# Mutating a minibinder against SpoVG

The target was a septation protein of the SpoVG family, from Bacillales.

Target sequence: MQLQVTEVRINKTNGDTSLKAFASVTFGGAFVVHGVRVIDGKNGLFVTMPSRKVGDGFKDVAHPVSKEFKETLDAAVLAEFKKAQADSEKQQADSEEAA

Starting binder, a 69-residue minibinder: SMDLSFPAFLALLESLKKGTEESYRRMARFILEIERRFGREEADRQMEVVRNFDPEAYEKVKAIAKELQ

The site ran across several target strands and their neighboring loops. It offered nonpolar side chains (I39, F46, V54, F58), charged ones (K42, D56, K59, D60) and a polar loop residue, S18. The binder met it mainly through its N-terminal loop and first three helices.

All structures and binding effects described here were computed, not observed. Each variant was made from the current lead, initially the starting binder, and compared with it.

## D54Q

Binder D54, in the loop after helix 3, formed a salt bridge with target K42. The D54Q variant's affinity was estimated to be close to that of the current lead, which stayed in place. Glutamine only grazed K42, but binder P55 now packed against that lysine, perhaps offsetting the lost charge pair. Binder K17 also lost its hydrogen bond to target S18.

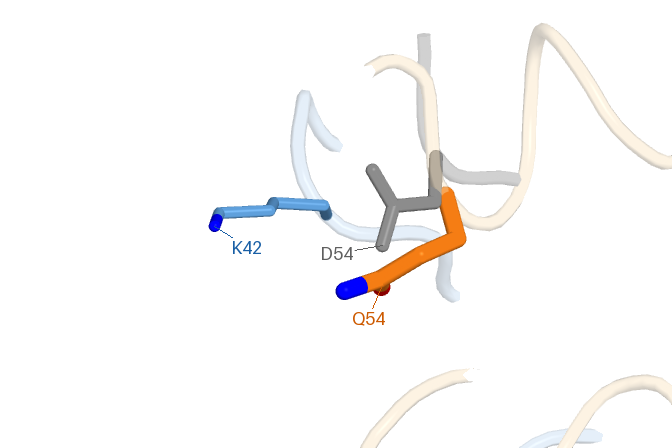
D54Q beside target K42, with the old side chain gray, the new one orange and target residues blue. Each close-up shows one of several predicted models, with close polar atoms joined by dashes; the discussion ignores those that don't recur across predictions.

## N52K

Binder N52, in helix 3, rested against target F46. With N52K, the binder was predicted to bind about as strongly, and the mutation was not kept. Lysine still lay against F46, and binder F38 picked up contact with target K59. The added charge found no partner, which may explain the indifference.

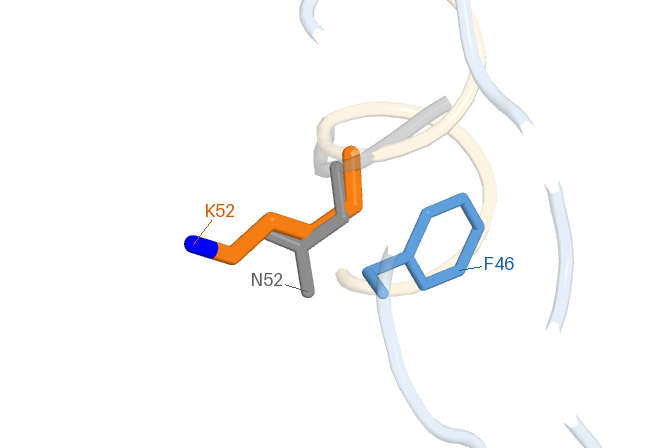
N52K with target F46.

## L10F+E14D

In helix 1, binder L10 brushed target L19, while E14 hydrogen-bonded to target S18, including its backbone. The pair L10F+E14D appeared unfavorable to predicted binding and was dropped. Phenylalanine packed against S18 and L19, but the shorter aspartate missed the backbone hydrogen bond, and binder Q46 lost its bond to target D60. Those losses may have outweighed the packing, although neither mutation was tested alone.

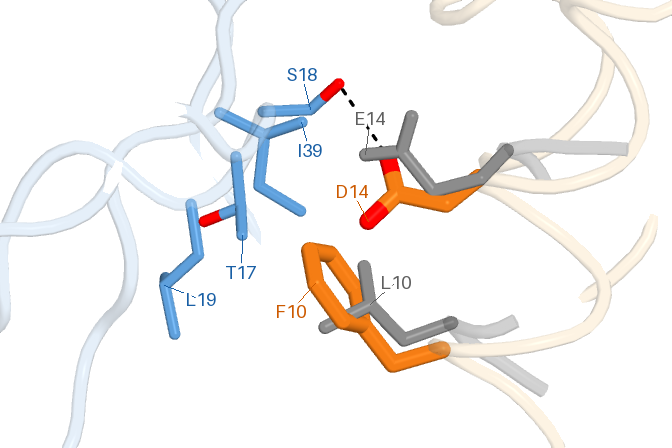
L10F+E14D near target T17, S18, L19 and I39.

## R45Y

Binder R45, in helix 3, made a salt bridge with target D60 and leaned on target H63. The R45Y variant's affinity was estimated to be lower, so arginine stayed. Tyrosine packed against D60 and hydrogen-bonded to it, but the H63 contact disappeared, as did the bond from binder Q46 to D60. A neutral hydroxyl was probably a poor substitute for the charge pair.

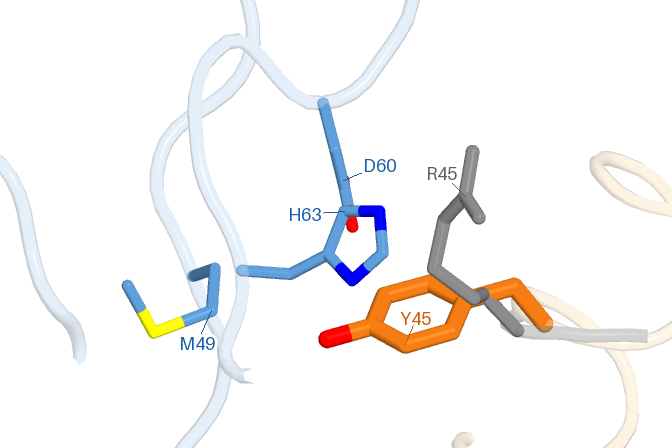
R45Y with target M49, D60 and H63.

## F53Y

Binder F53, at the end of helix 3, nestled against target S18, I39, G41 and F46, with a backbone hydrogen bond to target K42. With F53Y, the binder was predicted to bind far more strongly, and this variant became the current lead.

Tyrosine preserved those contacts and added a hydrogen bond to S18. Nearby, binder E14 and D54 gained packing on target S18 and K42, respectively, while binder K17 lost its bond to S18. The likely lesson was that a largely nonpolar pocket with a polar rim suits a ring tipped with a hydroxyl.

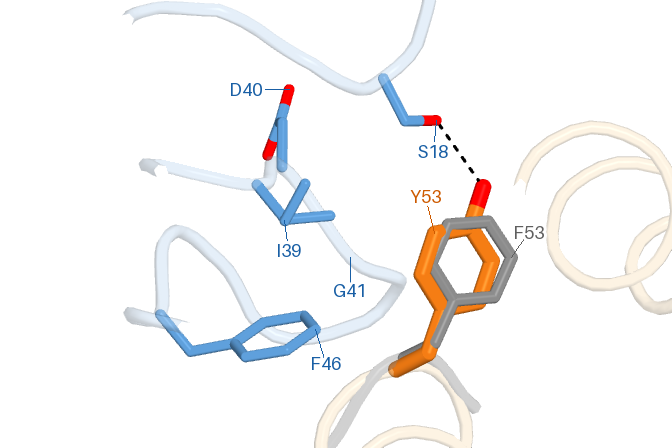
F53Y among target S18, I39, D40, G41 and F46.

## F6W+N52E

Binder F6, in helix 1, lay against target R37 and F58, and binder N52 against target F46. In the calculations, F6W+N52E was highly favorable to binding, and both mutations entered the current lead.

The larger tryptophan ring kept the old contacts and reached target L19 and I39. E52 retained F46 and formed a salt bridge with target K70, though it also sat near the like-charged target D74. Either extra burial or the charge pair could have helped; this variant alone could not separate them.

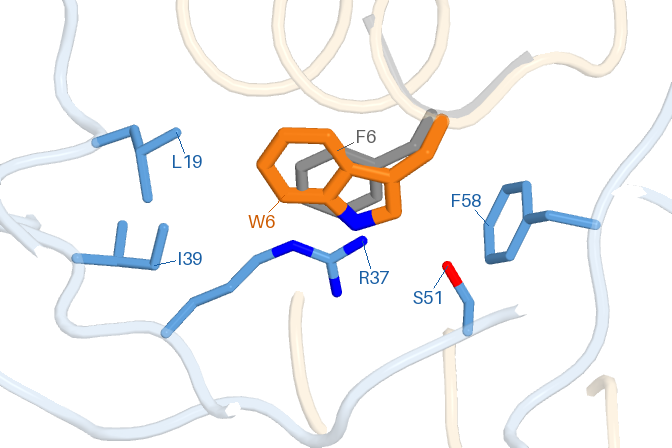
The F6W mutation amid target L19, R37, I39, S51 and F58.

## D54Q with W6, E52 and Y53 present

Binder D54 now packed against target K42 as well as pairing with its charge. This time the D54Q variant's affinity was estimated to be far lower, and aspartate was retained. Glutamine kept the packing but lost the salt bridge, with no new contact from binder P55. That might account for the difference from the earlier test, though the contacts hardly explained its size. A mutation tolerated in one background need not be tolerated in another.

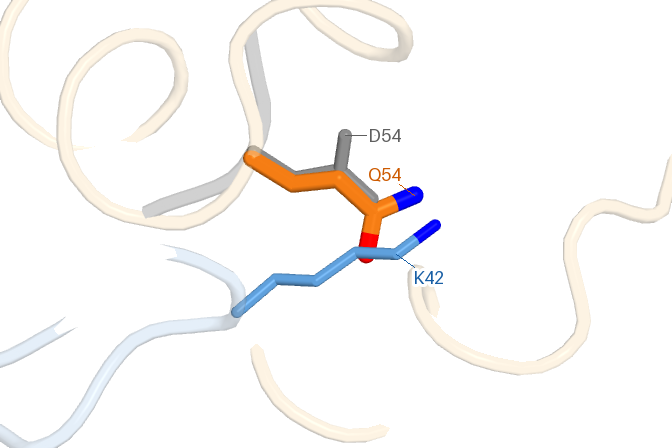
D54Q next to target K42.

## E52N

Binder E52 touched target F46 and sat between an attractive K70 and a repulsive D74 on the target. Reverted by E52N, the binder was predicted to bind about as strongly, and the lead kept E52. Asparagine retained only the F46 contact, so the two charge effects may have roughly cancelled. Because this variant still carried W6, it pointed to F6W as the main source of the double mutation's gain.

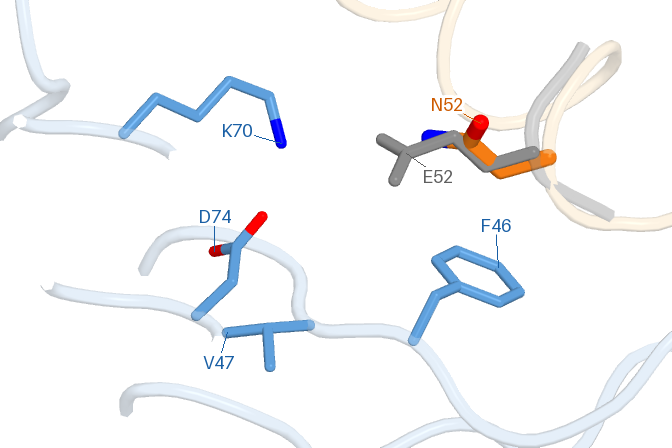
E52N with target F46, V47, K70 and D74.

## L4Y

Binder L4, in the N-terminal loop, held target D56 through a hydrogen bond between their backbones. L4Y appeared favorable to predicted binding and was carried into the current lead. The backbone bond survived, and tyrosine additionally packed against D56. Its broad ring plausibly added contact area and steadied the pairing of the two loops.

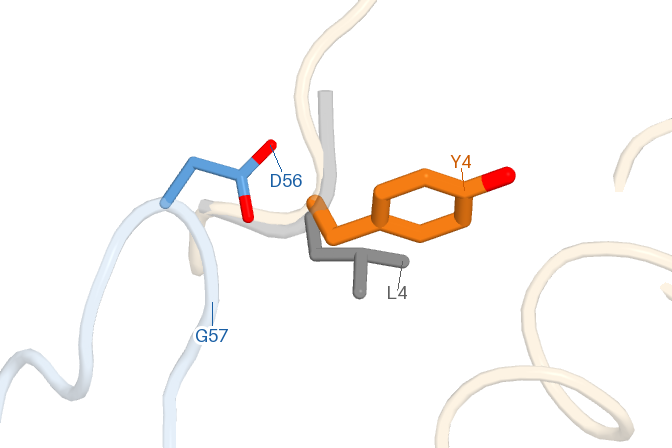
L4Y alongside target D56 and G57.

## E42R

Binder E42, in helix 3, packed against target K59 and hydrogen-bonded to the backbone of target D60, close to that residue's negative charge. The E42R variant's affinity was estimated to be far below the current lead's, and it was discarded.

Arginine did form a salt bridge with D60, and it packed on target F58 and bonded to its backbone. However, the original contacts vanished, along with those of binder Q46 to D60 and binder W6 to target L19. Removing an apparent repulsion had probably disrupted a more valuable network. A glutamate can accept a hydrogen bond from a backbone NH, which an arginine side chain cannot.

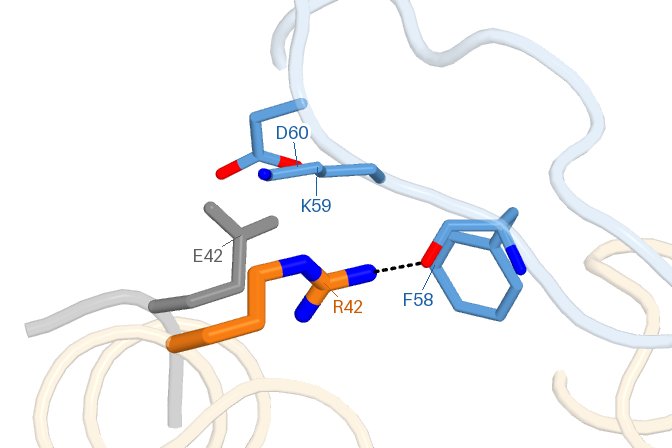
E42R with target F58, K59 and D60.

## D3E

Binder D3, in the N-terminal loop, made only glancing contact with target D56. With D3E, the binder was predicted to bind about as strongly, so the lead was unchanged. Glutamate was just as peripheral, and lengthening an acid at the edge of the interface apparently altered little.

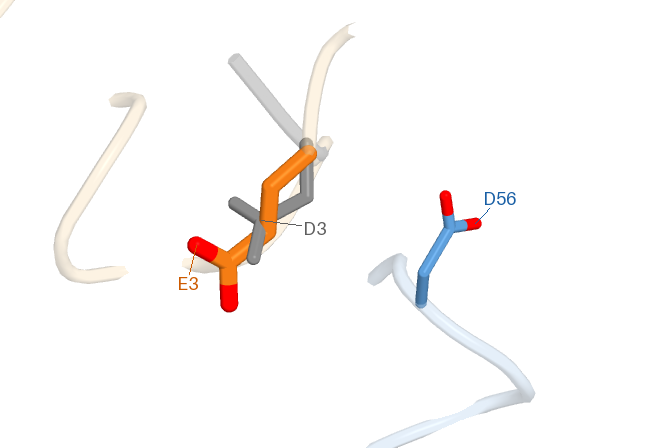
D3E near target D56.

## Q46L+V49I

In helix 3, binder Q46 packed on target F58 and hydrogen-bonded to target D60, while V49 sat against target F46 and T48. Q46L+V49I was computed to be highly unfavorable to binding, and neither mutation was kept.

Both new residues retained the packing, but leucine could not bond to D60. Binder W6 traded target L19 and I39 for T48, and binder Y4 lost its packing on target D56. The missing hydrogen bond or crowding by isoleucine might have shifted the fit, but their effects could not be separated.

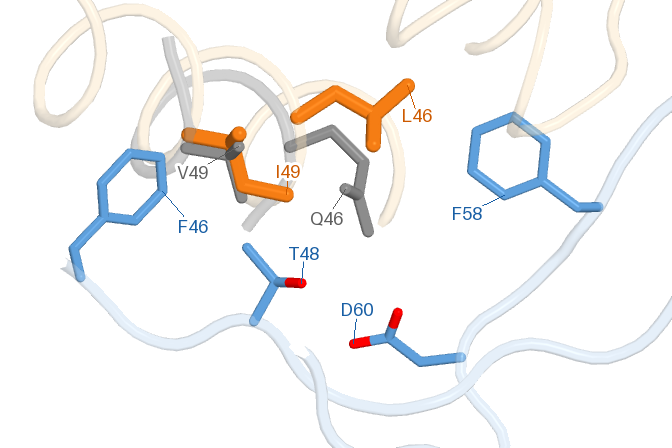
Q46L+V49I with target F46, T48, F58 and D60.

## D3R+L10E

Binder D3 lay at the fringe of target D56, and binder L10 lightly touched target T17, S18 and L19. The D3R+L10E variant's affinity was estimated to be far lower, and the lead stood. No reliable bound arrangement emerged, so contacts could not explain the result. Placing a charge near nonpolar L19 or disturbing the binder's fold were possibilities, but neither mutation could be singled out.

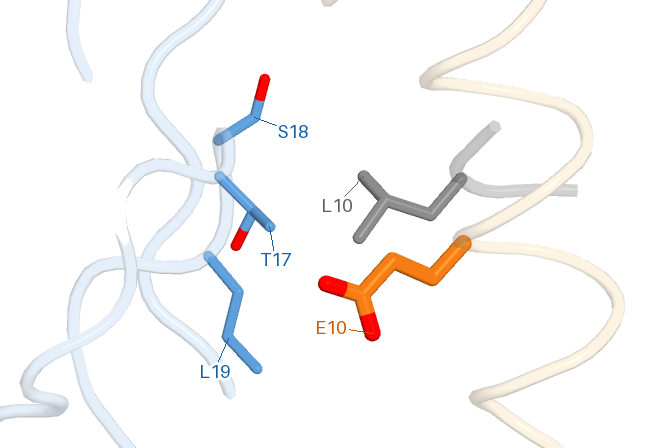
The L10E mutation near target T17, S18 and L19.

## R45K

Binder R45 still paired with target D60 and rested on target H63. With R45K, the binder was predicted to bind less strongly, and arginine remained. Lysine scarcely reached either partner, and binder Y4 lost its packing on target D56. Positive charge alone seemed insufficient; arginine's length and flat guanidinium group probably let it engage both residues.

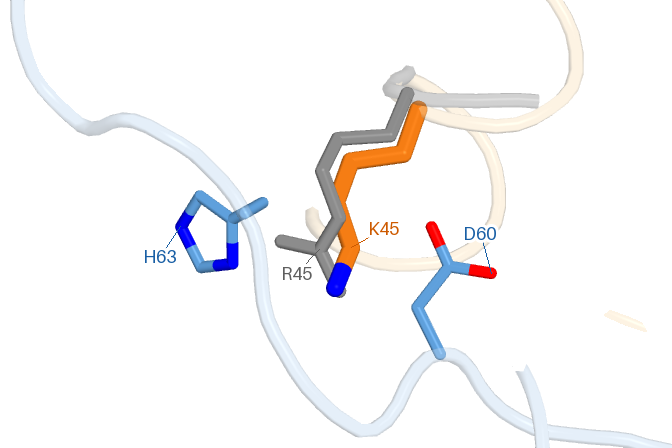
R45K with target D60 and H63.

## W6I

Binder W6 spanned target L19, R37, I39 and F58. W6I appeared unfavorable to predicted binding and was not adopted. Isoleucine reached only R37 and F58, as the original phenylalanine had, and binder E14 lost its packing on target S18. This supported the inference that the position rewarded a ring large enough to cover the whole patch.

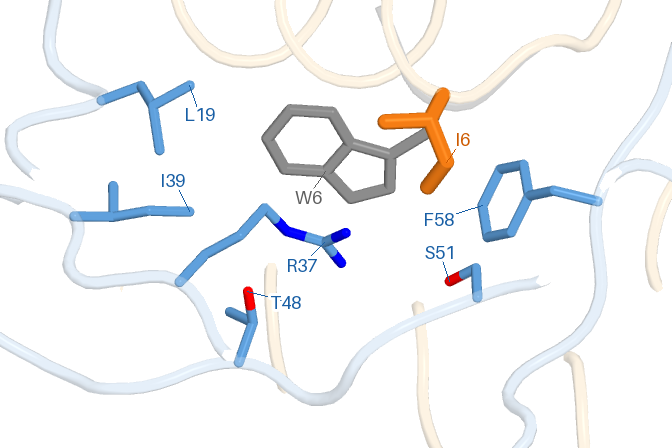
W6I among target L19, R37, I39, T48, S51 and F58.

## R45Y with Y4, W6, E52 and Y53 present

Binder R45, with its contacts to target D60 and H63, was again replaced by tyrosine. The variant's affinity was estimated to be far lower than that of the current lead, which was retained. Tyrosine packed against both residues but made no polar bond to D60. Binder Q46 also lost its bond to D60, and binder Y4 its packing on target D56. Every replacement at position 45 had forfeited the salt bridge, the likeliest common cause of the losses.

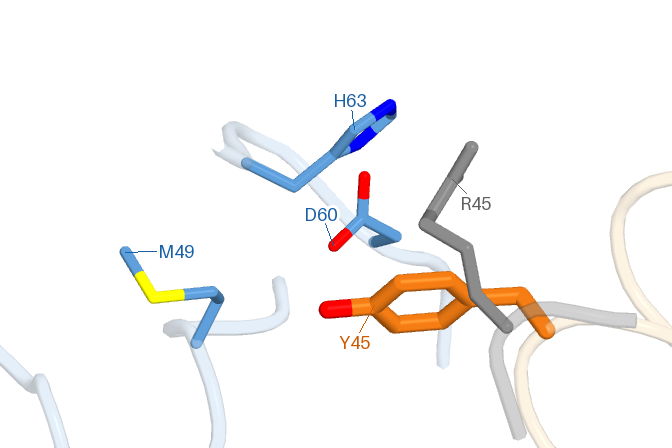
R45Y beside target M49, D60 and H63.

## What the predictions favored

The best design carried L4Y+F6W+N52E+F53Y. Its interface was modelled with confidence, and it was predicted to bind far more strongly than the starting binder.

Final sequence: SMDYSWPAFLALLESLKKGTEESYRRMARFILEIERRFGREEADRQMEVVREYDPEAYEKVKAIAKELQ

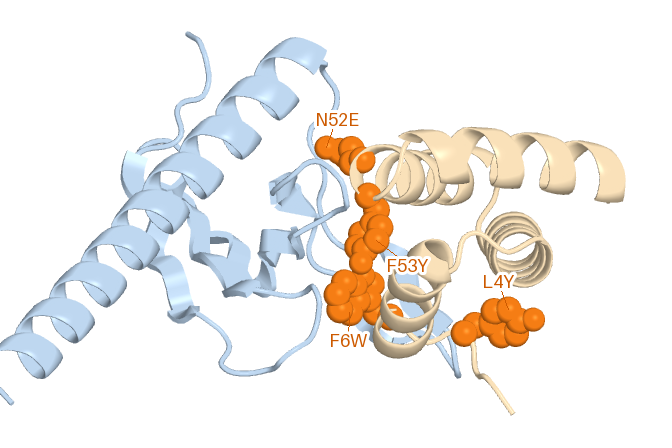
The whole final complex, with the target pale blue, the binder pale orange and side chains that differ from the start as orange spheres.

The predictions favored large aromatic residues where the binder already met the target: tryptophan at position 6 to cover target L19, R37, I39 and F58, tyrosine at 53 to pack on I39 and F46 while bonding to S18, and tyrosine at 4 against D56.

Around these, they favored keeping binder E42, R45 and probably Q46 as a polar network on target D60, and binder D54 paired with target K42. Binder E14 and V49 also seemed worth keeping, although they were changed only in double mutants. Position 52 accepted asparagine, lysine or glutamate, and position 3 accepted either acid.

The changes to avoid were a smaller side chain at 6, lysine or tyrosine at 45, arginine at 42, glutamine at 54 in the improved binder, and the pairs L10F+E14D, Q46L+V49I and D3R+L10E. Overall, predicted affinity rose when a side chain added packing or a hydrogen bond while leaving its own contacts intact, whereas a new salt bridge was no guarantee of gain.